Reading an antibody interface with a DUF2249 protein

The target is a DUF2249 domain-containing protein from Oryzomicrobium, possibly a single domain of it: MKLNLEALDGPVIDARDLEPPEPFVRTMAALDDIGPGQSLHLVLPREPYPLYNALAMNGFTHDTSYSDDGFVVVRIFRK

The starting binder is an antibody Fv: VH: EVKLLESGGGLVQPGGSQKLSCAASGFTFSASIMSWVRQAPGKGLEWIGEILAGNGKTNYTPSLKDKFIISRDNAKNTLYLQMSKVRSEDTALYYCARVSKVGIEYWGQGTTLTVSS VL: DIVMTQAAFSNPVTLGTSASISCRSSKSSDDPPLDNEFYWYLQKPGQSPQLLIYQTSKRASGVPDRFSSSGSGTDFTLRISRVEAEDVGVYYCAQLYGDIWTFGGGTKLEIK

The site combines helix residues F24, Y49 and P50, strand residues Y66, G70 and F71, and loop stretches R16–P20, P45–E47 and D68–D69. Target residues carry no prefix, while H: and L: mark the binder's heavy and light chains, each numbered sequentially. All structures and binding effects here are computed, not measured.

H:A31 rests against D69, H:K101 grazes Y49 and Y66, and L:E37 lies on Y49 and P50. What follows from H:A31S, H:K101S and L:E37Q together? The combination is predicted to be neutral, and the starting design remains the current lead. The serines only brush the target, while glutamine keeps both contacts, suggesting that L:37 may not need a charge.

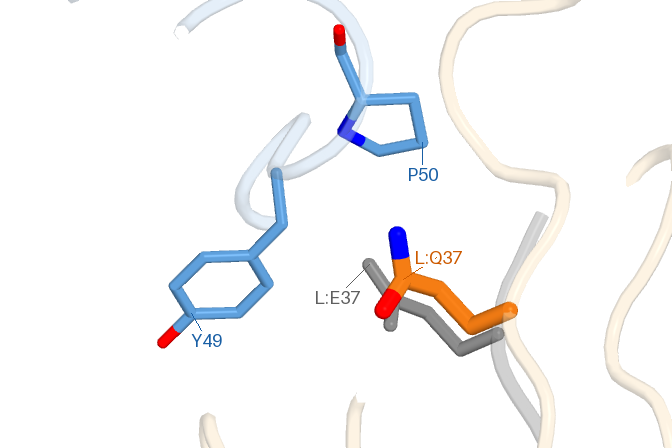
L:E37Q beside Y49 and P50, with the old side chain gray, the new one orange and target residues blue. Each close-up shows one of several predicted models, with close polar atoms joined by dashes; only those that persist from model to model count as bonds in the text.

L:G98, in CDR-L3, hardly reaches P20. How does L:G98E fare? It brings a predicted gain and becomes the current lead. The glutamate packs against P20, so its methylene groups probably supply surface that glycine lacks.

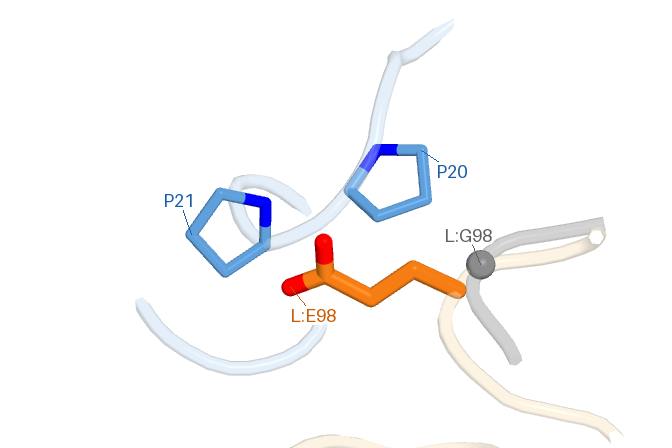
L:G98E with P20 and P21.

In this design, L:E37 of CDR-L1 leans on Y49. What does L:E37L do? The modelled interface deteriorates. Leucine touches Y49 and P50, and H:N55 gains a hydrogen bond to the R16 backbone, but L:L34 loses L44. A branched, nonpolar side chain may fit here less well than one with a polar tip.

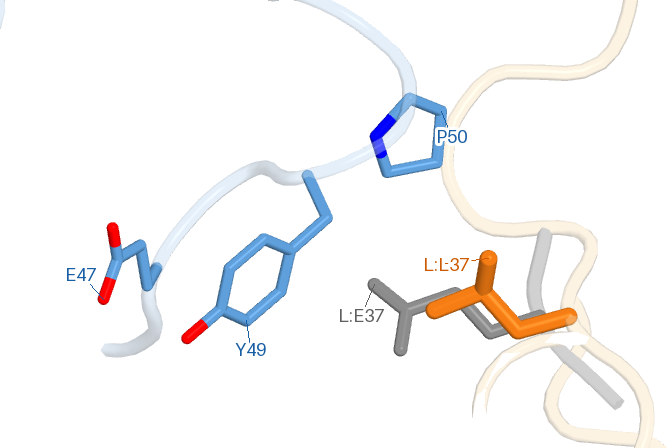
L:E37L with E47, Y49 and P50.

L:L96, in CDR-L3, packs against R46. What happens with the aromatic swap L:L96F? This variant underperforms in silico. Phenylalanine still meets R46, but L:D35 and L:D99 lose their salt bridges to it, and L:D99 now sits against P20, near the like-charged E19. The larger ring seems to disturb the arrangement around the arginine.

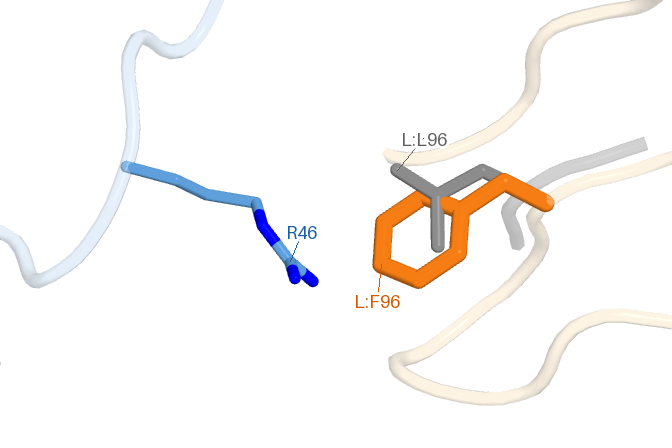
L:L96F with R46.

The current lead retains those two salt bridges, while L:T56 of CDR-L2 has no lasting target contact. What comes of L:D35G, L:T56I and L:D99N? The modelled interface improves, and all three are carried forward. Asparagine hydrogen-bonds to R46, glycine skims P50, isoleucine stays clear of the target, and L:L34 loses P23, F24 and L44. With H:E50 also paired to R46, the extra acids may have been dispensable, but the contacts do not explain the gain, and no single swap can take credit.

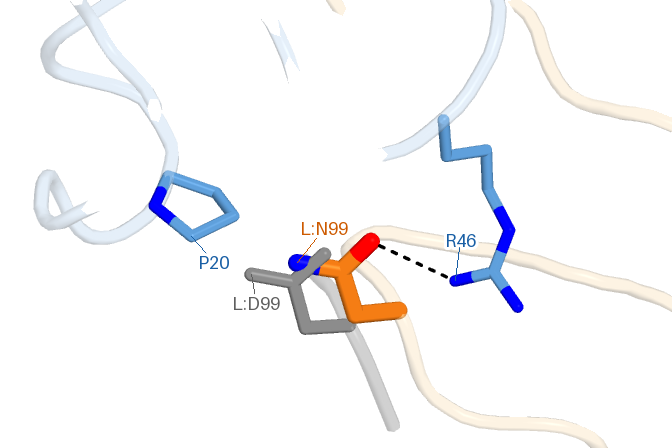
L:D99N with P20 and R46.

H:L52, in CDR-H2, sits against P45. How does the shorter side chain of H:L52V compare? The result is a predicted loss. Valine still touches P45, and H:N55 gains a hydrogen bond to D17, so the contacts offer no clear cause. Leucine's longer reach may cover the proline better.

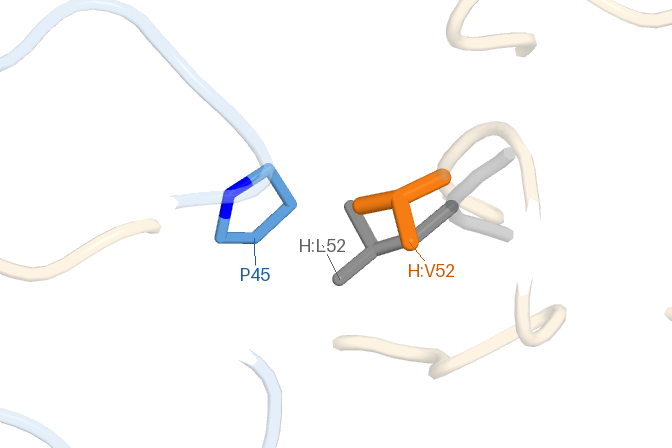
H:L52V with P45.

H:E50, also in CDR-H2, forms a salt bridge with R46. What is the effect of H:E50K? It is predicted to be strongly deleterious, and the binder can no longer be placed reliably. The likely reason is that lysine replaces an attractive pair with two neighbouring positive charges.

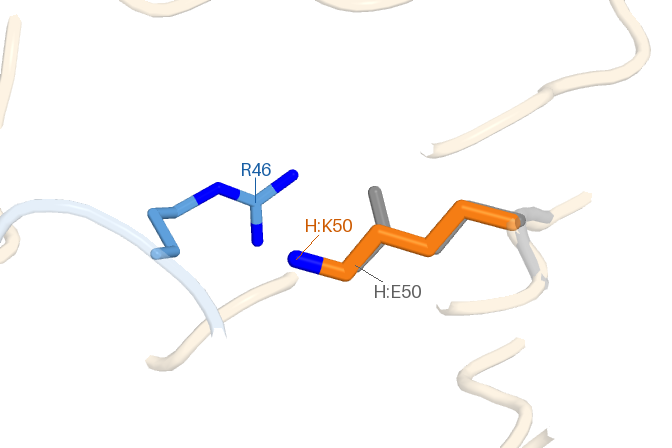
H:E50K with R46, overlaid on the earlier design's pose.

H:I33, in CDR-H1, presses against R46. Where does H:I33S leave the design? It suffers a large predicted loss, with no dependable binding geometry. Arginine has a hydrocarbon stem as well as a charged tip, and small, polar serine probably cannot support it as isoleucine does.

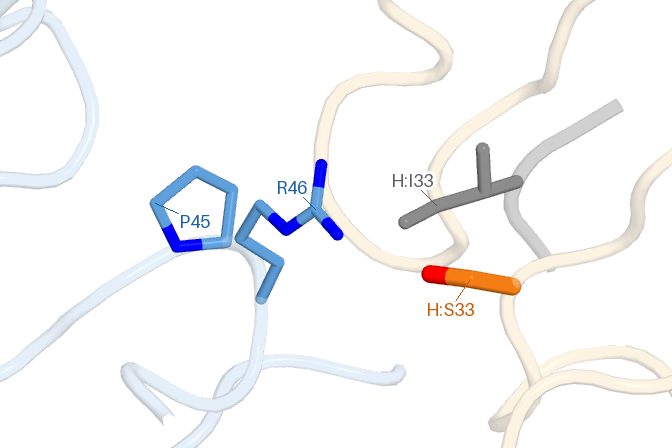
H:I33S with P45 and R46.

Nearby, H:A31 still contacts D69. What about H:A31Q? The modelled interface deteriorates sharply, leaving the pose uncertain. Since serine was tolerated in an earlier combination, a plausible reading is that this spot has room only for a small side chain.

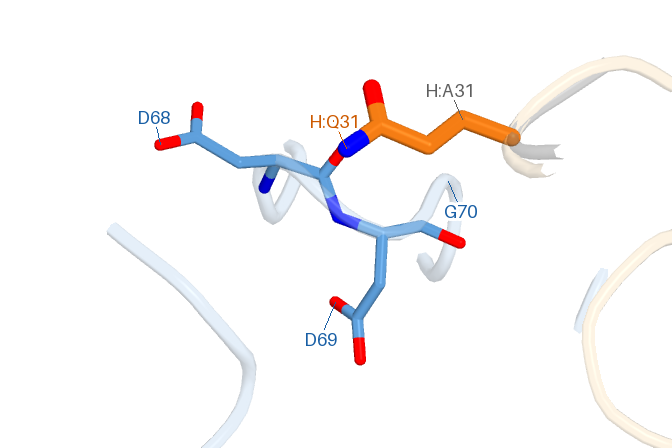
H:A31Q with D68, D69 and G70, overlaid on the earlier design's pose.

H:I33 touches R46, L:E37 touches Y49, and L:P32 has no persistent target contact. How do H:I33V, L:P32I and L:E37N perform together? They underperform badly in silico, and no trustworthy pose emerges. Two contacting side chains are shortened and a proline's restraint on CDR-L1 is removed; any of these could be responsible.

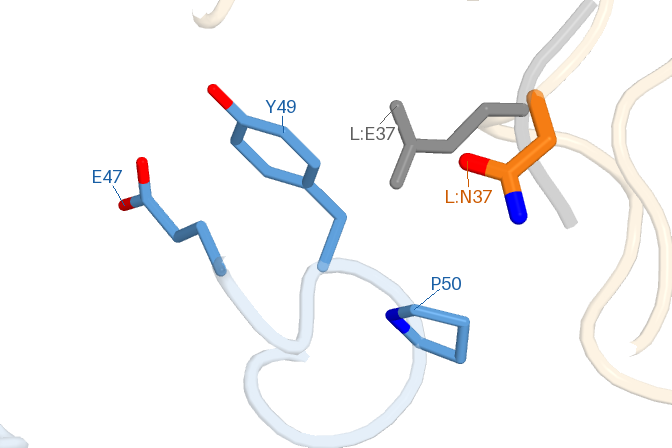
L:E37N with E47, Y49 and P50.

H:A53 lightly brushes D69, G70 and F71, L:P33 now lies against F24, and L:N99 hydrogen-bonds to R46. What results from H:A53G, L:P33A and L:N99T? The predicted loss is large, and the binder's placement is unresolved. The first two swaps may loosen their loops, and threonine may fall short of R46, but the effects cannot be separated.

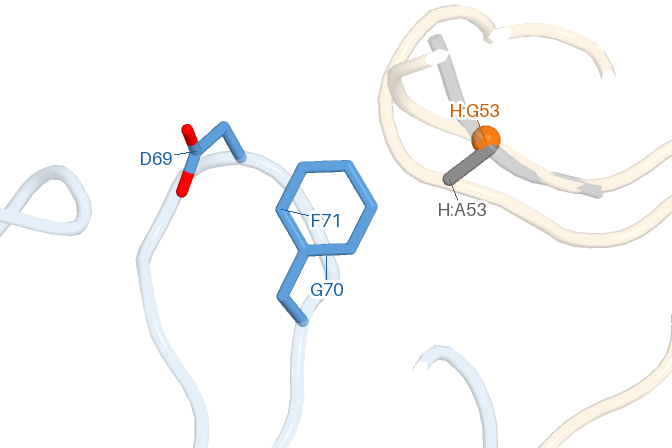
H:A53G with D69, G70 and F71, overlaid on the earlier design's pose.

L:N36, in CDR-L1, makes no steady contact with the target. What does L:N36F bring? It is predicted to be beneficial and joins the current lead. Phenylalanine makes no steady contact either, so direct packing does not account for the result. It might help set the shape of the loop.

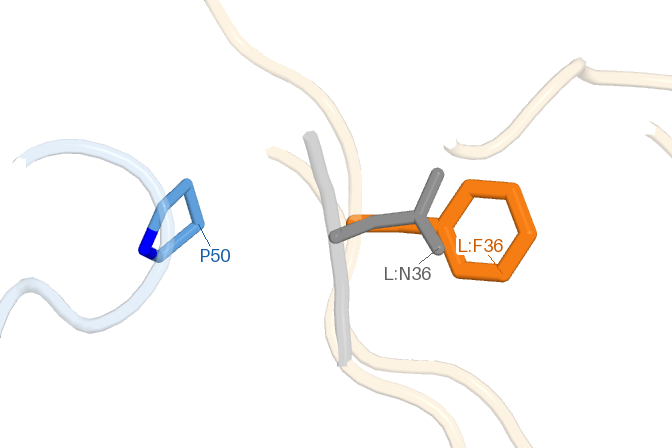
L:N36F with P50.

H:K101 of CDR-H3 now packs against Y66, L:L96 against R46 and L:E98 against P20. How does a variant with H:K101L, L:L96D and L:E98F behave? It falls far behind in silico, without a credible pose. Aspartate could complement R46 in charge but gives up leucine's nonpolar surface, and the other swaps replace flexible, charged side chains with hydrophobic ones. Which matters most is unknown.

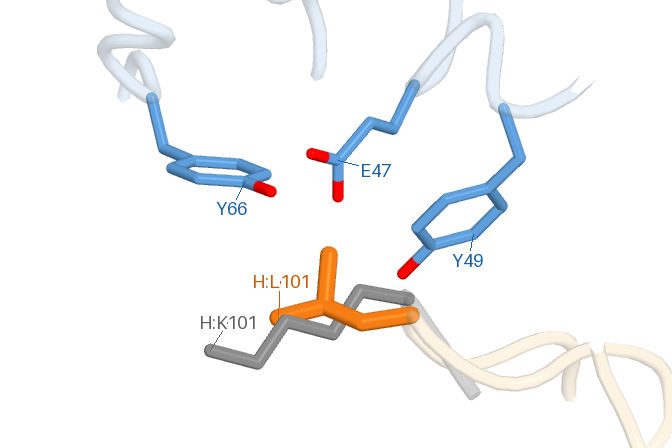
H:K101L with E47, Y49 and Y66.

H:A31 meets D69, L:P33 meets F24, and L:E37 spans Y49 and P50. What happens under H:A31S, L:P33Y and L:E37Q? The set is predicted to be highly deleterious, and its geometry is in doubt. The serine and glutamine both appeared in the neutral variant, so suspicion falls on tyrosine, which could crowd F24 or reshape the loop. That comparison involves a different background, however, and does not isolate it.

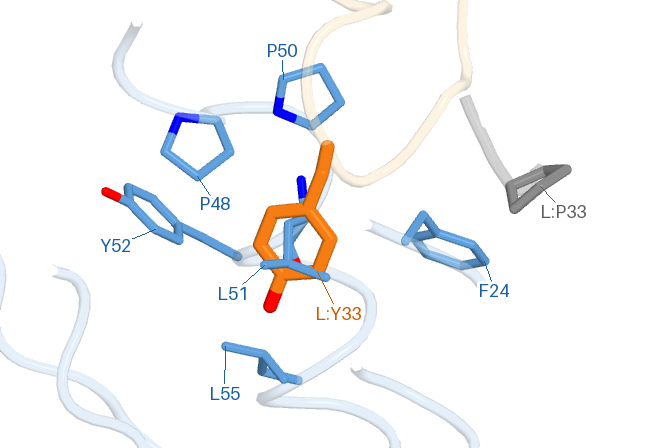
L:P33Y with F24, P48, P50, L51, Y52 and L55, overlaid on the earlier design's pose.

H:I33 supports R46, while L:P33 and L:L34 both contact F24 in the current lead. What is the outcome of H:I33Q, L:P33I and L:L34F? The modelled interface deteriorates severely, with no reliable placement. Added bulk near F24 or added polarity beside the stem of R46 could each contribute.

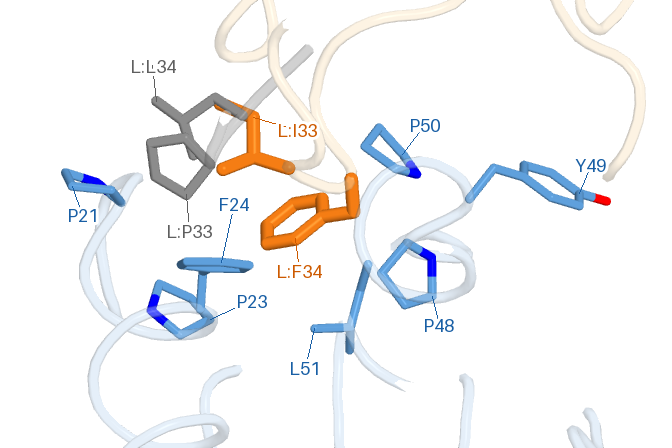
L:L34F and L:P33I with P21, P23, F24 and P48–L51, overlaid on the earlier design's pose.

H:K101 lies against Y66. What does H:K101P do by itself? It produces a large predicted loss. Proline keeps the Y66 contact and makes a backbone hydrogen bond to Y49, and H:A53 now packs against G70, but L:Q55 loses its hydrogen bond to Y49. The constrained backbone may shift CDR-H3 at the expense of that interaction.

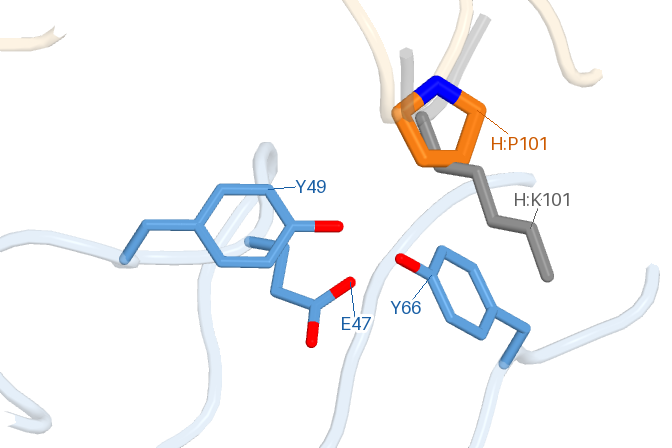
H:K101P with E47, Y49 and Y66.

H:I33 and L:L96 both contact R46, and H:K101 contacts Y66. How do H:I33L, H:K101L and L:L96V fare? They underperform by a wide margin in silico, and the pose cannot be trusted. The swaps beside R46 preserve hydrophobicity, so precise shape may matter there, although replacing the lysine could equally be the cause.

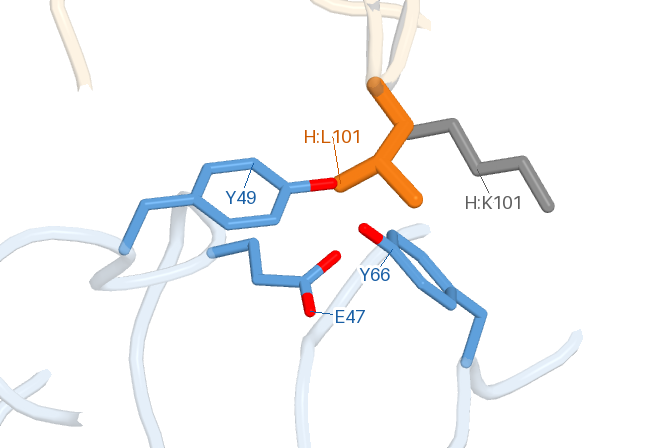
H:K101L with E47, Y49 and Y66, overlaid on the earlier design's pose.

The best design overall carries L:D35G, L:N36F, L:T56I, L:G98E and L:D99N. It far outperforms the start in silico, and its interface is predicted with confidence: VH: EVKLLESGGGLVQPGGSQKLSCAASGFTFSASIMSWVRQAPGKGLEWIGEILAGNGKTNYTPSLKDKFIISRDNAKNTLYLQMSKVRSEDTALYYCARVSKVGIEYWGQGTTLTVSS VL: DIVMTQAAFSNPVTLGTSASISCRSSKSSDDPPLGFEFYWYLQKPGQSPQLLIYQISKRASGVPDRFSSSGSGTDFTLRISRVEAEDVGVYYCAQLYENIWTFGGGTKLEIK

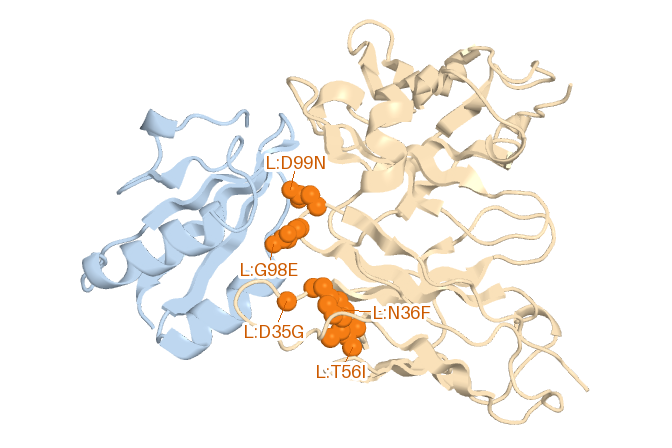
The final complex, with the target pale blue, the binder pale orange and side chains that differ from the start as orange spheres.

The predictions favor a binder built around R46, with an acid at H:50, isoleucine at H:33 and leucine at L:96 for packing, and a neutral hydrogen-bonding amide at L:99. Around this centre, they favor a small residue at H:31 against D69, leucine at H:52 on P45, and glutamate at L:98 on P20. The best model also pairs H:K57 with E19, a contact no variant tests.

On the aromatic residues, the favored arrangement has L:P33 and L:L34 against F24, a long, polar side chain at L:37 over Y49 and P50, L:Q55 hydrogen-bonded to Y49, and H:K101 on Y66. Phenylalanine is preferred at L:36 despite lacking steady contact. The predictions argue against a positive charge at H:50, an aromatic ring at L:96, smaller side chains at H:33 or H:52, bulk at H:31, leucine at L:37 and proline at H:101. Replacing L:P33 also looks risky, though that evidence comes only from combined swaps.